# Side-chain choices for a minibinder against a YozE SAM-like domain

An acidic helix that runs into a loop poses a mixed chemical problem: its charged and polar groups need partners when they lose water, while its nonpolar groups need close packing. The target offering this surface is a YozE SAM-like domain-containing protein from Alphaproteobacteria. All structures and binding outcomes here come from computation, not measurement.

Target sequence: METNDQDEPFGEWLLKQTGRDGWIGTLAKQAKGDPRFRKSLTADDLRKRLHDAGAEGDSFEALDDAETEWKAASIEQ

Starting minibinder, 78 residues: PSFPEAVEIGLDDPDAFLAYKRQVQREARRAGTLSPDELRRLRDTLRTTFIELSAINRATRRARRRRARRLGLPPPAQ

Computed backbone of the complex, before any changes:
Amino acid sequence: METNDQDEPFGEWLLKQTGRDGWIGTLAKQAKGDPRFRKSLTADDLRKRLHDAGAEGDSFEALDDAETEWKAASIEQ
Amino acid sequence: PSFPEAVEIGLDDPDAFLAYKRQVQREARRAGTLSPDELRRLRDTLRTTFIELSAINRATRRARRRRARRLGLPPPAQ
């Protein structure tokens, strides 16, 4: 299972982002309200779900931004 | 690779820079030659660089997709 430097899968990281503003916070709130969302979901899993749902390009840009932030997350000292 | 070489590669492949970032951080922790502040600064530099490379790469892909749509061409592979 792909994880970031904090040993978090993408889904687990995303569910912690509900308090932030902007696209990532919106995506996190949607994920938290979705009973099918699991902490183990990868960014590619979510990308496939958005594709299958016919999501707009802005949703994919938001997901790309979230993935970058997740990958960049480092252990706070 | 050197840091400038990794940056050059990362312009086209940010995940290659991410792998470089993770490897450099692992080696620094294993060697134990850097202070906690030096490790933090290294982490922050590599993190910022990766975020910038990813943003550049995404902007380039968006521009290529927009151009293809305007010209009636199939979307680019990247």

Target residues are always labelled as such; all others belong to the binder. Initially, helix 2 sets D15 and L18 against target K71, and K21 and R22 against target D5. Helix 3 follows the target helix from target E61 to S74. Each variant is compared with the baseline, the best design so far.

## R43Y and R47V

Problem: What follows when two helix 3 arginines become tyrosine and valine?

Solution: Predicted binding is reduced. In the baseline, R43 rests on target S74 and R47 grazes target A72. The variant has no reliable pose. Losing positive charge near an acidic target may hurt, but neither substitution is isolated.

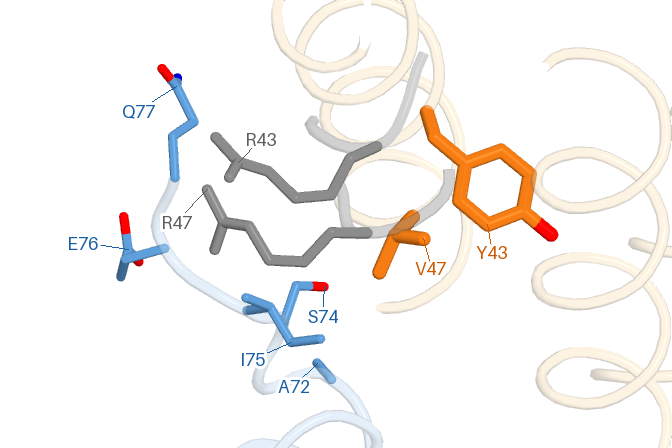
R43Y and R47V overlaid on the baseline pose near target A72 and S74, with old side chains gray, new ones orange and target residues blue. Only one of the repeated predictions is pictured each time, with dashes for its possible hydrogen bonds; the text goes by what most predictions agree on, which may be fewer bonds.

## L18M and R47W

Problem: How does methionine in helix 2 fare alongside tryptophan in helix 3?

Solution: This is a poorer predicted binder. L18 originally packs against target K71, while R47 only brushes target A72. Tryptophan may be too bulky, but without a dependable pose the cause stays open.

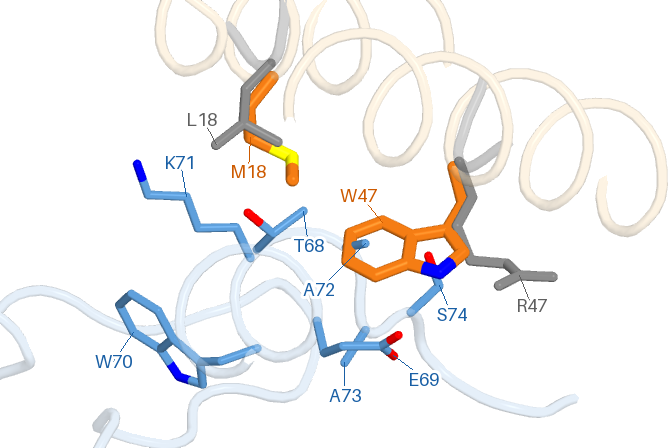
L18M and R47W overlaid on the baseline pose near target K71 and A72.

## I51Y

Problem: Does tyrosine suit this helix 3 position?

Solution: I51Y reduces predicted binding. Isoleucine meets the methyl group of target A72, and the variant cannot be placed confidently. A large ring plausibly holds the helices apart.

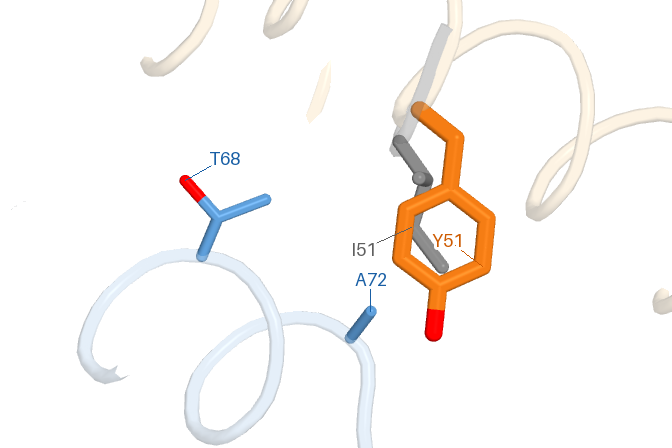
I51Y beside target T68 and A72.

## F50A

Problem: What does trimming this helix 3 phenylalanine do?

Solution: Predicted binding falls. F50 covers target K71 and A72, a nonpolar contact that alanine is probably too short to supply. No trustworthy pose emerges.

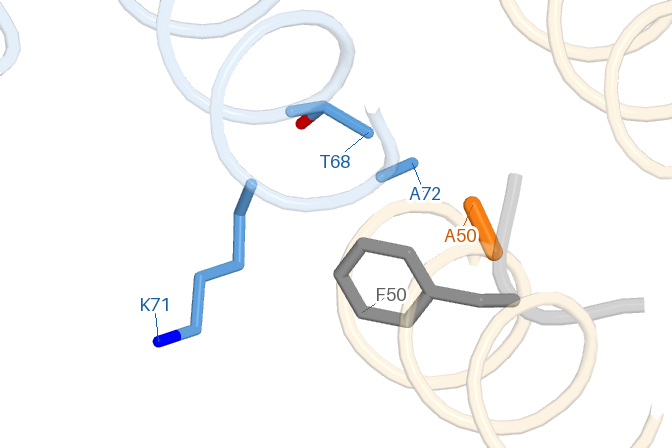
F50A beside target T68, K71 and A72.

## L18S and R22N

Problem: How do smaller, neutral polar residues fare in helix 2?

Solution: They give a poorer predicted binder, with an uncertain pose. The baseline packs L18 against target K71 and pairs R22 with target D5 in a salt bridge. Losing either interaction could explain the result.

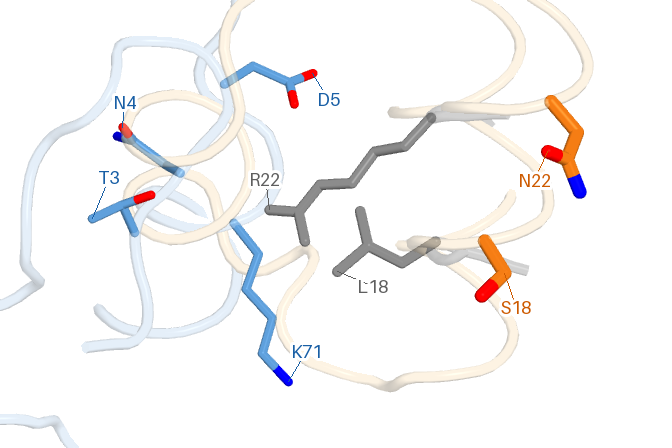
L18S and R22N overlaid on the baseline pose near target D5 and K71.

## R47L

Problem: What happens when R47 alone becomes leucine?

Solution: Predicted binding is reduced, and the placement is unreliable. The glancing contact of R47 with target A72 does not explain this; its charge or reach may matter.

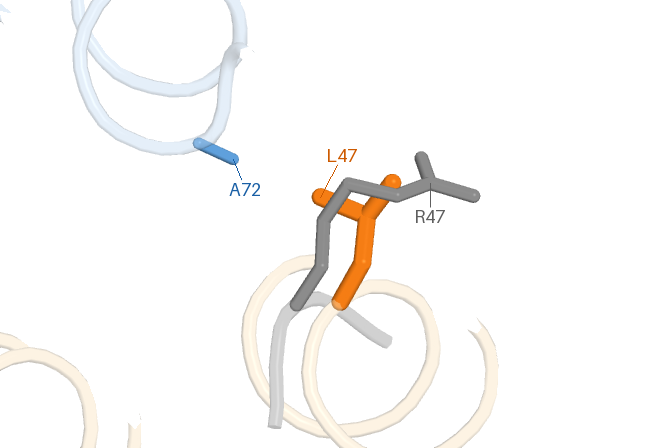
R47L beside target A72.

## K21R

Problem: What comes of exchanging one positive side chain for another in helix 2?

Solution: The variant is a poorer predicted binder. K21 forms a salt bridge with target D5, but arginine yields no clear pose. Since the charge is kept, its larger end group may be responsible.

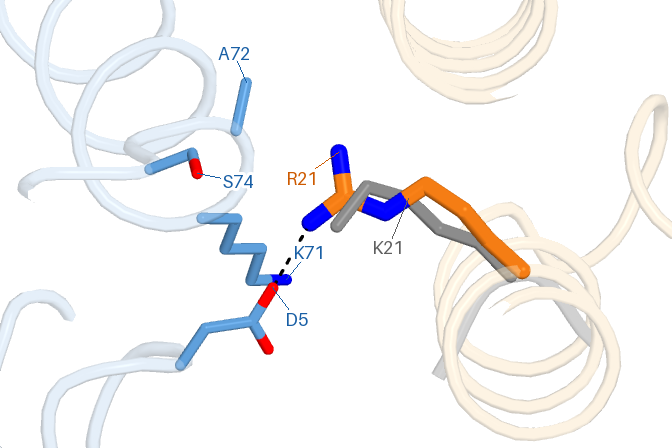
K21R near target D5, K71 and S74.

## K21A

Problem: What if the same lysine becomes alanine?

Solution: Predicted binding is improved, and K21A enters the baseline. The salt bridge from this position to target D5 disappears and the binder shifts. A21, L18 and Q25 now pack around target I75, while R22 hydrogen-bonds to target S74. A small side chain apparently makes room for the target's isoleucine, consistent with the arginine result.

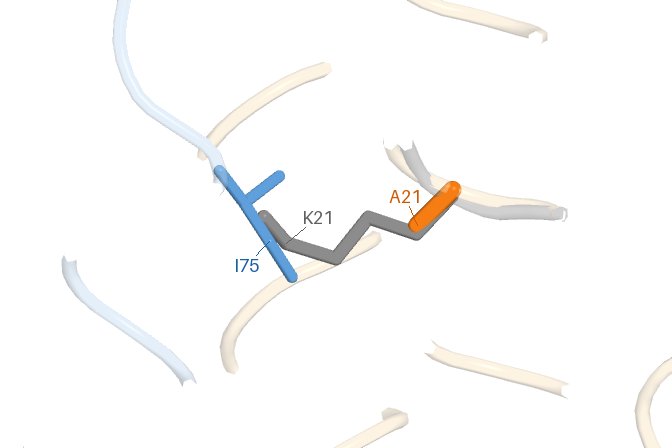
K21A near target I75, with the old binder overlaid on the new pose.

## R22K

Problem: How does lysine compare with arginine at the neighbouring position?

Solution: It makes a far better predicted binder, and R22K is carried forward. In the baseline, R22 hydrogen-bonds to target Q6 and S74. K22 keeps the latter bond, packs against target D5 and S74, and forms a salt bridge with target D5. Meanwhile, Q25 moves from target I75 to target E76. The shorter lysine seems better placed to serve both the acid and the hydroxyl.

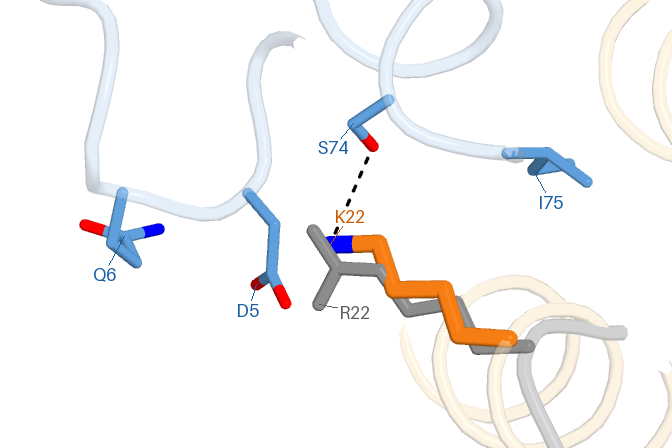
R22K among target D5, Q6, S74 and I75.

## S54F and R58A

Problem: What results from enlarging one helix 3 residue and shrinking another?

Solution: Predicted binding drops sharply, leaving no credible pose. S54 sits against target T68. R58 packs against target D64, forms a salt bridge with target D65 and hydrogen-bonds to target T68. Crowding by phenylalanine, loss of the arginine network, or both could be the cause.

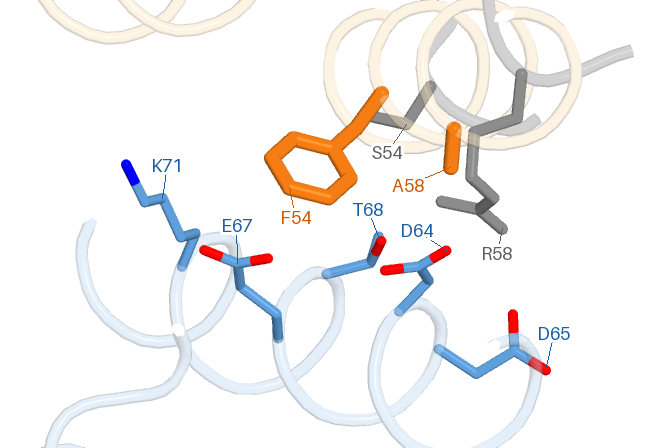
S54F and R58A near target D64, D65 and T68.

## R47D

Problem: What does reversing the charge at position 47 do?

Solution: The result is a far poorer predicted binder, with no settled placement. In the current baseline, R47 hydrogen-bonds to the backbone of target A72, A73 and I75 and packs against target A72 and I75. Aspartate cannot donate those bonds and may be repelled by the acidic target.

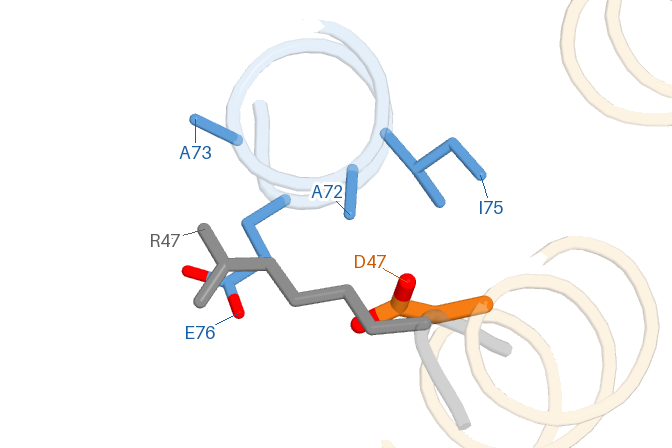
R47D near target A72, A73, I75 and E76.

## K22F and R43M

Problem: How do nonpolar residues fare in place of a positive charge on each helix?

Solution: Predicted binding is greatly reduced. F22 touches target D5, S74 and I75 but lacks lysine's salt bridge and hydrogen bond. R43 spans target I75 to Q77, whereas M43 reaches only target I75. Q25 and R29 lose their bonds to the target E76 backbone. New contacts, including a salt bridge from R47 to target E76, apparently cannot compensate. Either substitution may contribute.

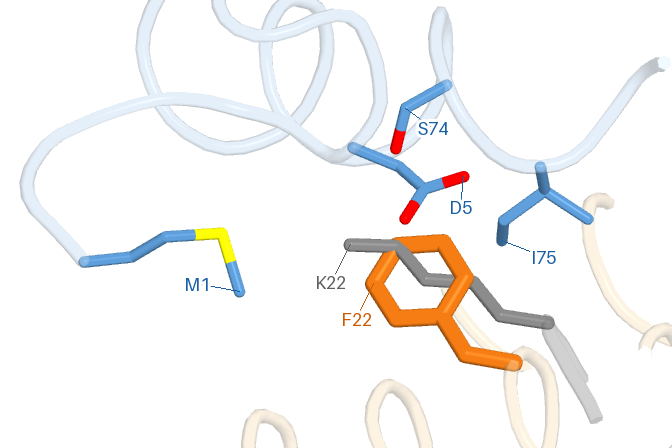
K22F near target D5, S74 and I75.

## A21I and R43S

Problem: What happens with a larger residue at 21 and a smaller one at 43?

Solution: This variant is a far poorer predicted binder. I21 still meets target I75. S43 gives up that residue, but bonds to the target E76 backbone and touches target Q77. Q25 and R29 lose contacts with the target's tail, suggesting a looser grip, though the two substitutions cannot be separated.

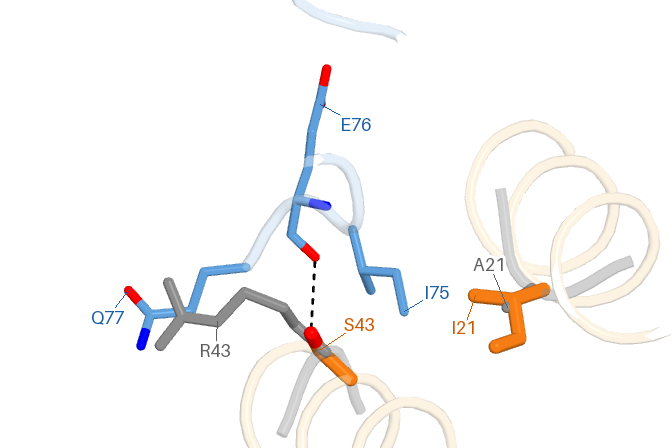
A21I and R43S near target I75, E76 and Q77.

## R47K

Problem: How does lysine compare with arginine at position 47?

Solution: R47K greatly reduces predicted binding. Lysine still packs against target A72 and I75 and gains a salt bridge with target E76, but arginine's backbone hydrogen bonds vanish. Q25 and R29 also release the target E76 backbone, with Q25 moving to target I75. Arginine's branched array of hydrogen-bond donors therefore seems to matter beyond its charge.

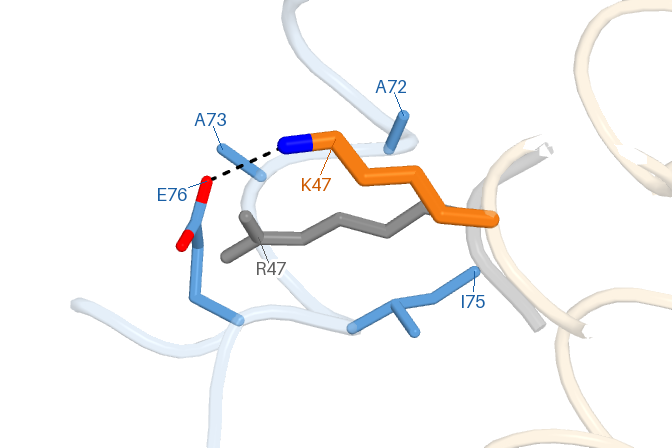
R47K near target A72, A73, I75 and E76.

## R40N

Problem: What does a neutral amide do early in helix 3?

Solution: Predicted binding is essentially unchanged, so the baseline keeps R40. Packing against target Q77 gives way to a hydrogen bond with the same residue, apparently an even trade.

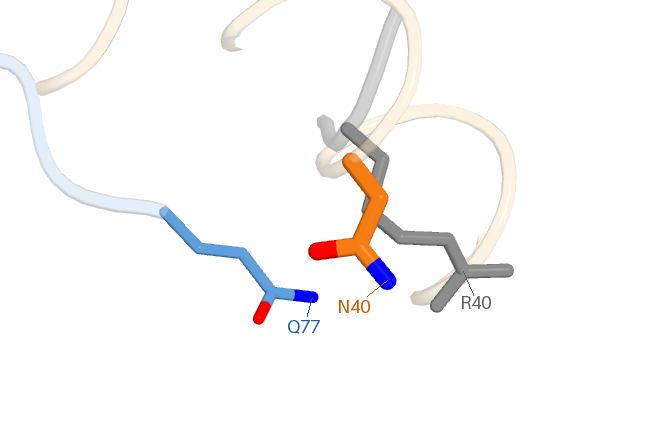
R40N beside target Q77.

## L18Q

Problem: Does glutamine suit this helix 2 position?

Solution: Predicted binding is much reduced, and no firm pose is found. L18 lies against target K71 and I75. A polar amide probably matches their hydrocarbon surfaces poorly, although the earlier methionine variant leaves open a role for shape.

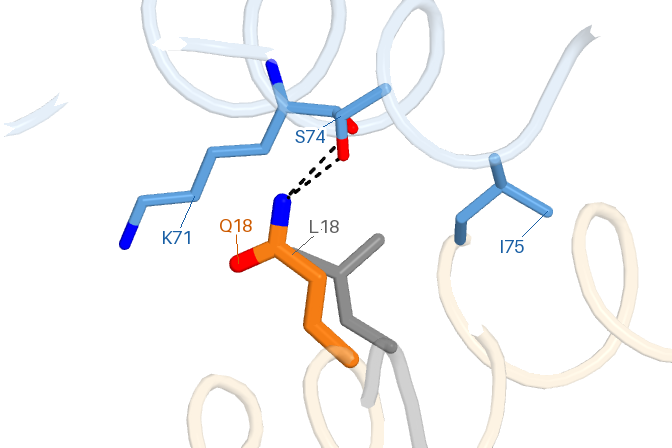
L18Q near target K71, S74 and I75.

## A19R and Q25M

Problem: What follows when helix 2 takes an arginine and a methionine?

Solution: The variant is a better predicted binder, and both substitutions are kept. Q25 packs against target E76 and bonds to its backbone; M25 lies against target Q77 instead. Neither A19 nor R19 makes a persistent target contact. Methionine packing or longer-range attraction from the added charge may help, but neither is tested alone.

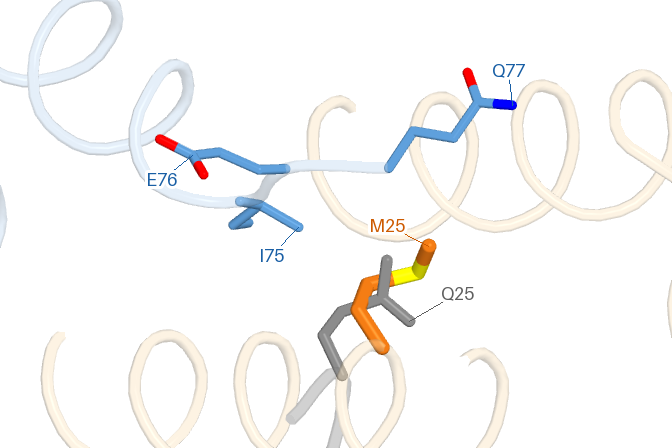
Q25M near target I75, E76 and Q77.

## What this target wants

The best design carries A19R, K21A, R22K and Q25M. It is a far better predicted binder than the start, with a confidently modelled interface.

Final sequence: PSFPEAVEIGLDDPDAFLRYAKQVMREARRAGTLSPDELRRLRDTLRTTFIELSAINRATRRARRRRARRLGLPPPAQ

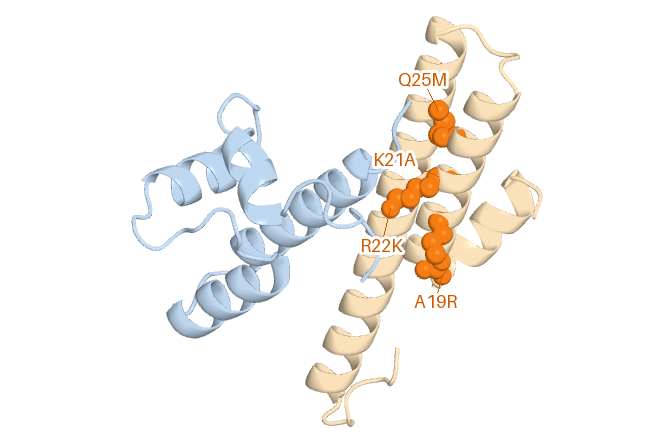
The final complex, with the target pale blue, the binder pale orange and side chains that differ from the start as orange spheres.

Along the target helix, the predictions favor nonpolar F50 and I51 against target T68 and A72, with small S54 beside them. Complementary charges flank this patch: R58 pairs with target D65, and D15 with target K71.

Around target I75, they favor hydrophobic L18, a small residue at 21, and arginine at 47 to bond to the target backbone. Lysine at 22 links target D5 and S74, while M25, R29 and R43 hold the target's tail. Position 40 tolerates asparagine.

The predictions disfavor replacing R47, even with lysine, as well as long side chains at 21, a polar residue at 18, alanine at 50 and tyrosine at 51. Removing the positive charges at 22, 43 or 58 also looks costly, though that evidence comes only from paired substitutions.